Nanobody substitutions against a virion structural protein

The surface this nanobody covered on its target, a virion structural protein, was a patchwork of helices, strands and loops, with hydrophobic side chains lying among acidic and basic ones. Every structure and binding outcome here was computed, and none was measured.

Target sequence: MIHNPKVHGPLLRVKSHYNLSSNDFVVTGMAALAVSVRRQIDPQHISISIKKDVWDKLIAKYPNLKAETVKNSIRNQRYIRLLSDVYAECEDVPSKDINWYSGYQFLKANVLKKELIGLRAEATKKKNQEFYDKLLEQFK

Starting nanobody: EVQLVESGGGLVQAGGSLGLSCSASGLTFSWRPRGWYRQAPGKQREFVARISGGGSTDYADTVKGRFTISRDNAKNTVYLQMNSLKPEDTAVYYCSSSSGFGVLYWGQGTLVTVSS

Modelled complex:
Amino acid sequence: MIHNPKVHGPLLRVKSHYNLSSNDFVVTGMAALAVSVRRQIDPQHISISIKKDVWDKLIAKYPNLKAETVKNSIRNQRYIRLLSDVYAECEDVPSKDINWYSGYQFLKANVLKKELIGLRAEATKKKNQEFYDKLLEQFK
Amino acid sequence: EVQLVESGGGLVQAGGSLGLSCSASGLTFSWRPRGWYRQAPGKQREFVARISGGGSTDYADTVKGRFTISRDNAKNTVYLQMNSLKPEDTAVYYCSSSSGFGVLYWGQGTLVTVSS
Repeated sequence: MIHNPKVHGPLLRVKSHYNLSSNDFVVTGMAALAVSVRRQIDPQHISISIKKDVWDKLIAKYPNLKAETVKNSIRNQRYIRLLSDVYAECEDVPSKDINWYSGYQFLKANVLKKELIGLRAEATKKKNQEFYDKLLEQFK
Repeated sequence: EVQLVESGGGLVQAGGSLGLSCSASGLTFSWRPRGWYRQAPGKQREFVARISGGGSTDYADTVKGRFTISRDNAKNTVYLQMNSLKPEDTAVYYCSSSSGFGVLYWGQGTLVTVSS
């Protein structure tokens, strides 16, 4: 069982609402980090990656889904909003980068860390540098 | 180190066409979404077009029907075909690559000038 209700609750709701199975998507981003480091981190939003074939069926079945920009202090990326707190992207995550935990697929911890290291190296603003350093500390 | 390099910018007459490309190196995953944003002088950077690793596309309303984004995953390259260009399309165009945290890597930009 996922012991972070701010991750588990939204995942249950999106599965129920859209009739998805756990193998239809991979949890990514802050939600995947929070679970991987076993901390009660509020990810604010759940990011999931859905492979193309499932994605196409989802979009066809729910034509009112639309892209919107998810903004915060460090990001400005477009996603499809599935629920108020669940966003999706059409990505075919390779199986080698996926870890199964409590019946869900998550992006592997080493992949998340590698991406954070790259983001830290590119960051020029002090607030972004501090944010990435704080996240990287979670992998200790 | 992630490096995104745009090319293909230049001066073009209104009603004309221009193709941009963006090559990438150092990406952890080539299947991440790629996109184009633009910034006109004195304005904030705005979304133009985006393509997922699986090929799903999304466009800003102001460019829909005129611009086409595509990608070649084997070459780690994303393209933006711009048709029916207007002076309002004048901007520095930046390509982007997504990460698992919704944070974008950016290129250096390529200037597109559309004259009337």

Residues are numbered sequentially along each chain, without an antibody numbering scheme. All substitutions were in the binder, and each trial was compared with the reference, meaning the best design up to that point.

Trial 1. G102F in CDR3 gave a predicted loss. The glycine had sat lightly against target R75, N76, Q77 and Y79, and with phenylalanine the binder could not be placed reliably. The ring may have lacked room, or the loop may have needed glycine's backbone freedom.

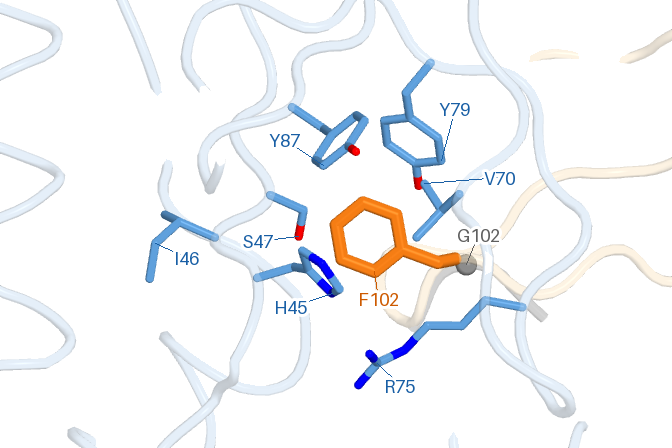
G102F near target R75, Y79 and Y87, with the old side chain gray, the new one orange and target residues blue. These views use one predicted model apiece and draw its polar contacts as dashes; some don't hold up in repeat predictions, and the text doesn't count them.

Trial 2. For G102T, the predicted effect was negative. The binding mode again became uncertain. Threonine is much smaller than phenylalanine and is polar, so the problem probably went beyond fitting an aromatic ring.

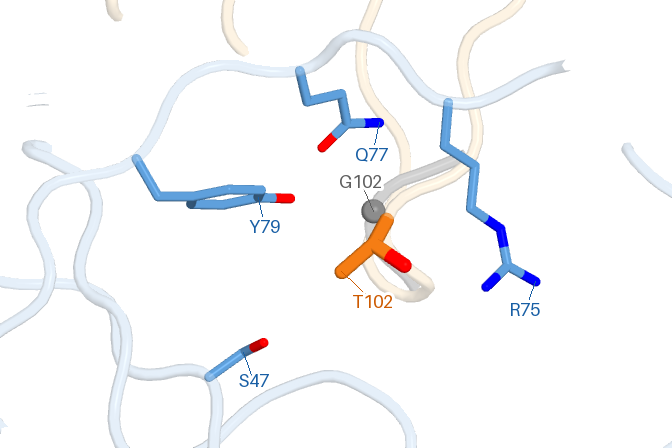
G102T with target S47, R75, Q77 and Y79.

Trial 3. R32N in CDR1 produced a large predicted loss. The arginine had formed salt bridges with target E91 and E115, and without it no dependable complex emerged. Short, neutral asparagine presumably could neither span those carboxylates nor offset their charge.

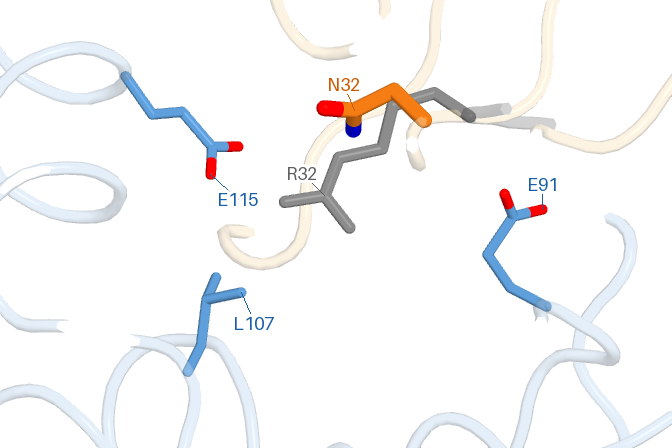
R32N beside target E91, L107 and E115.

Trial 4. G53D in CDR2 and G102P together brought a large predicted loss. Binder G53 had only grazed target C90, and the variant's position was uncertain. Aspartate added negative charge near an acidic stretch, while proline restricted the CDR3 backbone. Either could have been responsible.

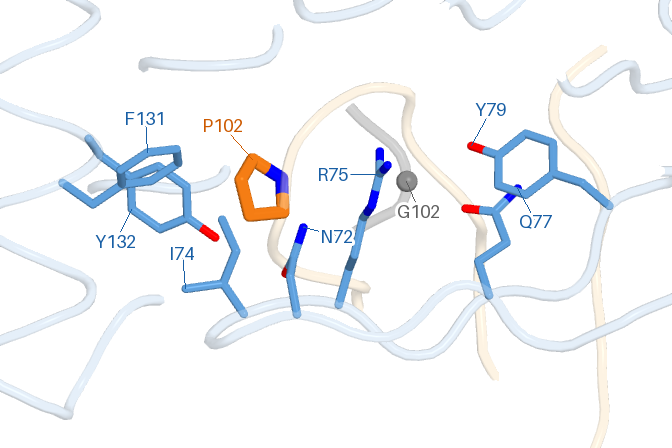
G102P, overlaid on the earlier pose, near target R75, Q77 and Y79.

Trial 5. Pairing G102S with L104V had a negative predicted effect. Binder L104 had rested against target Q77, and the variant had no trustworthy placement. Even serine may have been too much at 102, although shortening the leucine could also have contributed.

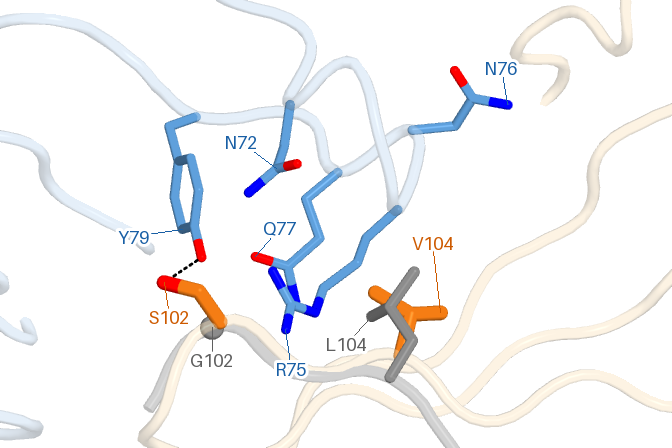
G102S and L104V with target R75, N76, Q77 and Y79.

Trial 6. A large predicted loss followed G54L with G102P. Binder G54, in CDR2, had lain just within reach of target K52 and C90, and the variant's binding mode was unresolved. Proline at 102 was shared with trial 4 and so was a suspect, but it was never tested alone.

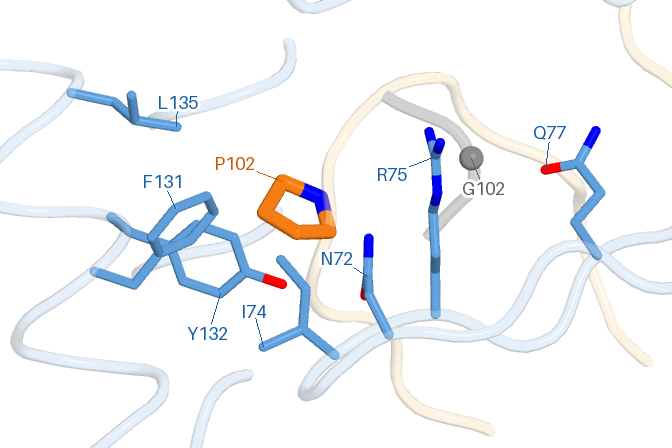
G102P, overlaid on the earlier pose, with target I74, R75, Q77 and Y132.

Trial 7. S99T and G100S in CDR3 gave a predicted gain. Threonine settled against target L119, which serine had only brushed. The new serine at 100 kept glycine's backbone hydrogen bonds to target G29 and E115 and added a side-chain bond to E115. Binder Y105 also gained a hydrogen bond to the target L119 backbone. A methyl beside a leucine and a hydroxyl beside a carboxylate both made chemical sense, but their contributions could not be separated. Both were carried into the new reference.

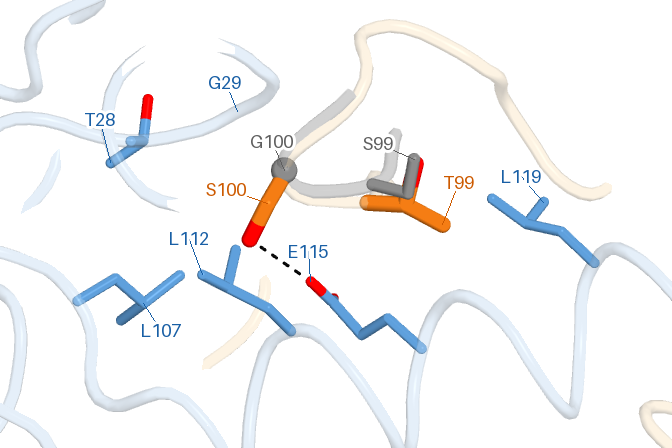
S99T and G100S among target G29, E115 and L119.

Trial 8. The predicted effect of S52R plus S98N was negative. In CDR2, arginine turned a marginal contact with target C90 into packing and a backbone hydrogen bond, while asparagine in CDR3 stayed as loosely engaged as serine had been. Binder F101 and Y105 gained contacts with target E115, but binder F47 left target R78 and Y105 lost its bond to L119. Those losses may have outweighed the additions.

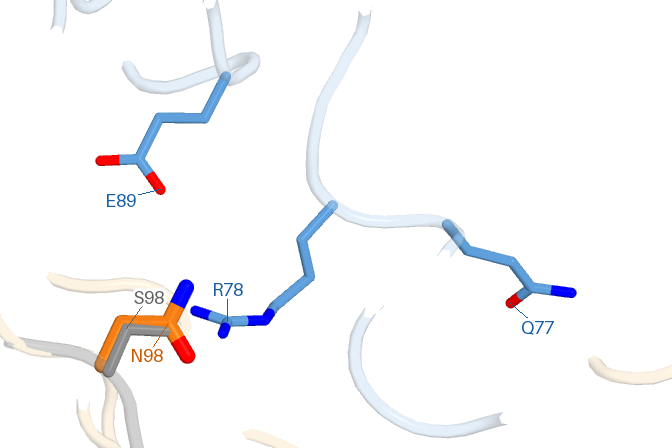
S98N near target Q77, R78 and E89.

Trial 9. T99R resulted in a predicted loss. Arginine kept the contact with target L119, reached G118, hydrogen-bonded to the E115 backbone and formed a salt bridge with E122. However, binder S100 lost its backbone bond to target G29, and binder F101 lost contact with target L112. The long side chain seemed to buy its new contacts by unsettling its neighbors.

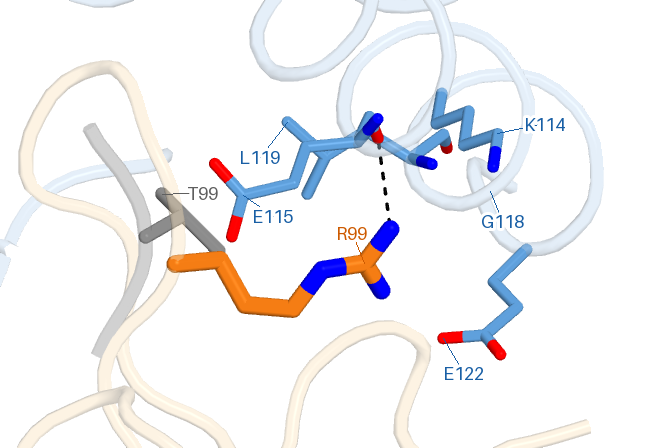
T99R alongside target E115, G118, L119 and E122.

Trial 10. With S56N in CDR2 came a predicted gain. Serine had been only loosely in touch with target K52 and C90, whereas asparagine lay against C90. A slightly longer polar side chain plausibly filled a gap at this edge, and it joined the reference.

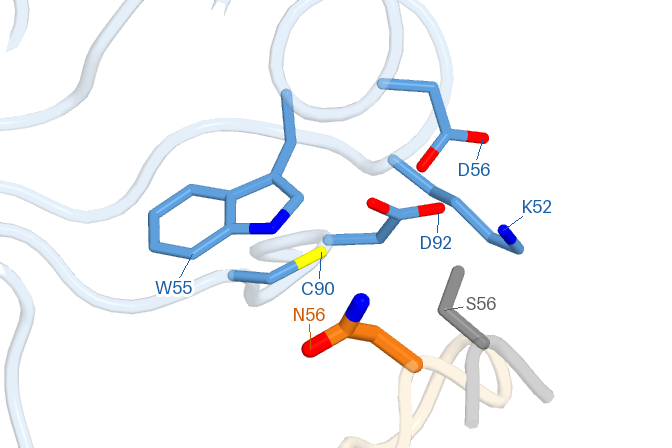
S56N with target K52, W55, D56 and C90.

Trial 11. S100T with L104E had a negative predicted effect. Threonine kept the hydrogen bonds to target E115 and pressed against target T28, L107 and E115, but the backbone bond to G29 disappeared. At 104, glutamate retained leucine's contact with target N76 but not with Q77. The extra methyl may have displaced the loop, or glutamate may have been a poor replacement for leucine.

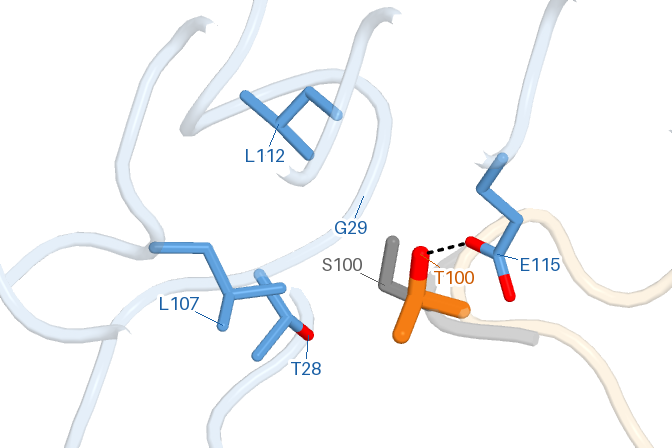
S100T among target T28, G29, L107 and E115.

Trial 12. S52I led to a predicted loss. Serine had skimmed target C90 and E91, and isoleucine did no more than skim C90. Meanwhile binder N56 moved from target C90 to K52. These small changes did not clearly explain the result, though both larger residues tried at binder position 52 appeared in weaker-scoring designs.

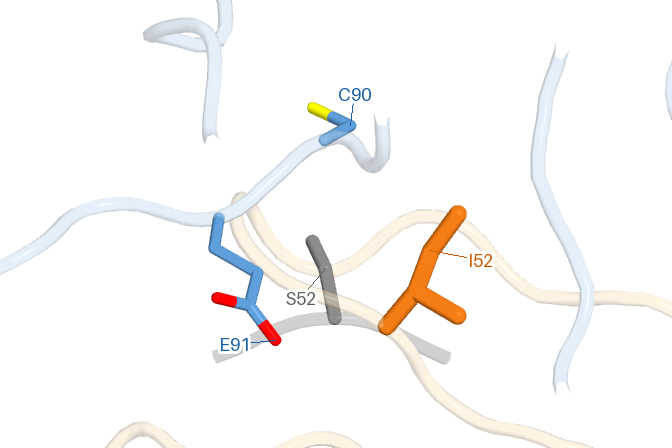
S52I beside target C90 and E91.

Trial 13. Combining R50H in CDR2 with F101S in CDR3 caused a large predicted loss. Binder R50 had formed a salt bridge with target E89, and F101 had nestled among target G29, M30, L33, L112, L116 and L119. The variant could not be positioned with confidence. Histidine is shorter than arginine and mostly neutral, and serine could hardly fill a hydrophobic pocket, so both were plausible causes.

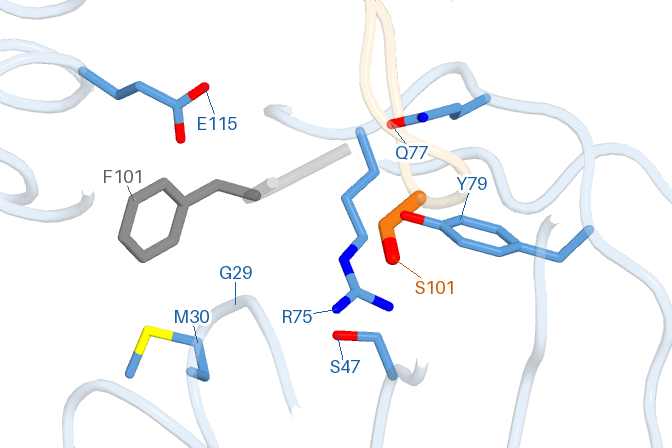
F101S, overlaid on the earlier pose, near target G29, M30 and E115.

Trial 14. For P33A in CDR1 with G55L in CDR2, the predicted effect was positive. Proline had leaned on target E91, while alanine made a backbone hydrogen bond to it, probably using the amide hydrogen that proline lacks. Leucine just reached target K52, where glycine had made no steady contact. Binder W31 gained contact with target D97, binder N56 with target K52, and binder G102's bond to target Q77 became backbone-to-backbone. Neither substitution was tested alone, and both entered the reference.

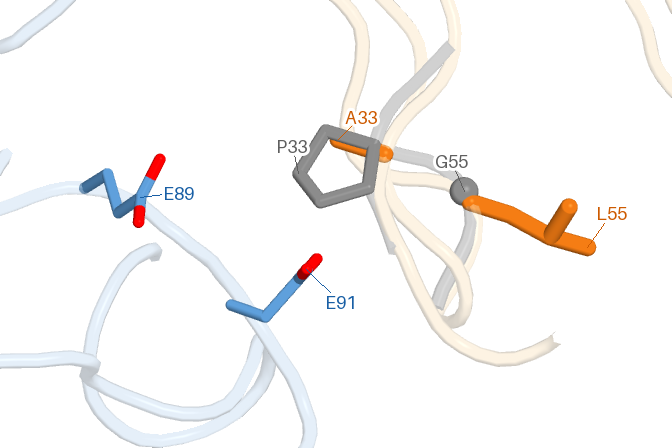
P33A and G55L, with target E89 and E91 drawn.

Trial 15. F101L and G102K yielded a large predicted loss. Leucine kept most of phenylalanine's pocket contacts and gained target E115, but lost L112. Lysine replaced glycine's backbone pairing with target N76 and Q77 with a backbone bond to R75. The binder shifted, gaining hydrogen bonds from CDR2 to target C90, while binder F29 and R32 lost target E115 and binder W31 lost target D97. Either substitution could have driven that shift.

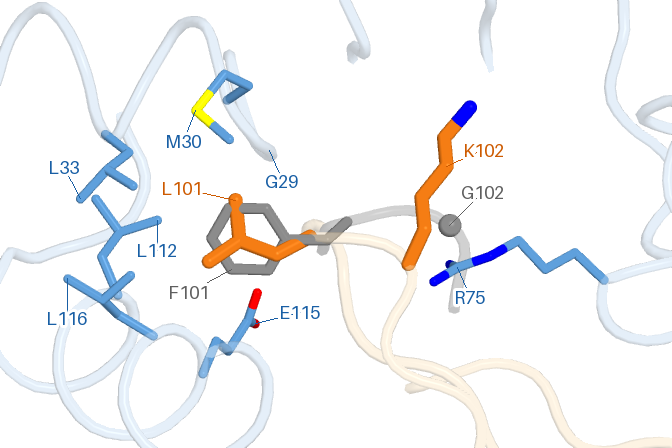
F101L and G102K with target M30, L33, R75, L112 and L116.

Trial 16. D58N in CDR2 with Y105K in CDR3 gave a predicted loss. Neutral asparagine gave up the salt bridge to target R78, and binder F47 also left that arginine. Lysine stayed against target G118 and E122 but lost tyrosine's packing and hydrogen bond with L119, and formed no salt bridge in return. New contacts from binder Q3 and L27 to target G118 and K114 apparently did not compensate.

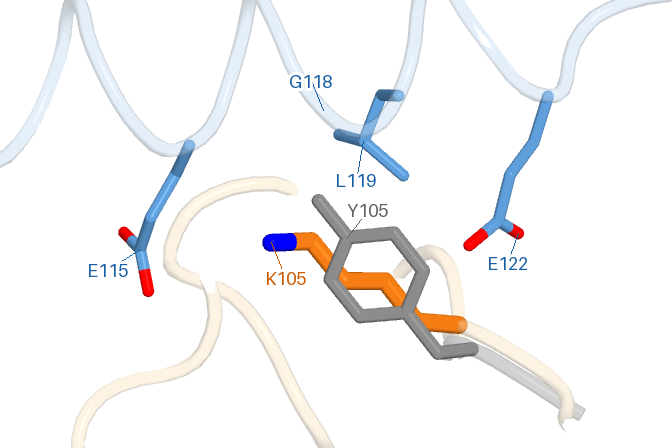
Y105K along target E115, G118, L119 and E122.

The best design was the reference from trial 14, carrying P33A, G55L, S56N, S99T and G100S. It showed a large predicted gain over the start, with a confidently modelled interface.

Final nanobody: EVQLVESGGGLVQAGGSLGLSCSASGLTFSWRARGWYRQAPGKQREFVARISGGLNTDYADTVKGRFTISRDNAKNTVYLQMNSLKPEDTAVYYCSSSTSFGVLYWGQGTLVTVSS

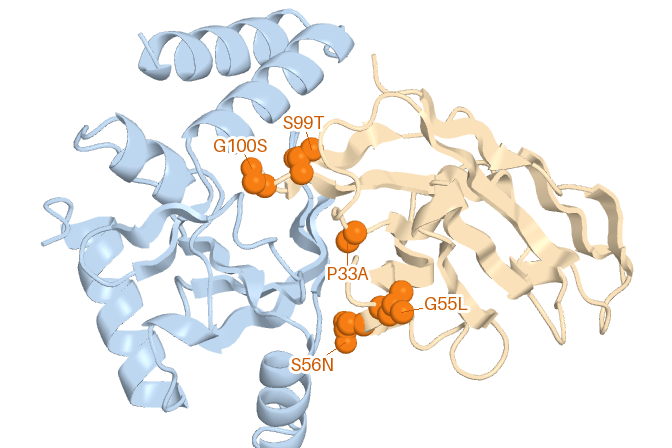
The final complex, with the target pale blue, the binder pale orange and side chains that differ from the start as orange spheres.

For this target, the predictions favored a binder with phenylalanine at 101 in the pocket lined by target M30, L33, L112, L116 and L119, followed by glycine at 102 pairing with the N76 and Q77 backbone. They also favored complementary charges: arginine at 32 for target E91 and E115, arginine at 50 for E89, and aspartate at 58 for R78. Of these positions, only 32 and 102 were changed in isolation.

Around that core, the preferred binder had threonine at 99 and tyrosine at 105 against target L119, serine at 100 bonding to E115, and asparagine at 56 against C90. Alanine at 33 and leucine at 55 were favored as a pair. The predictions argued against replacing binder G102, enlarging S52, putting a long side chain at 99, or adding contacts at the expense of the CDR3 backbone bond to target G29.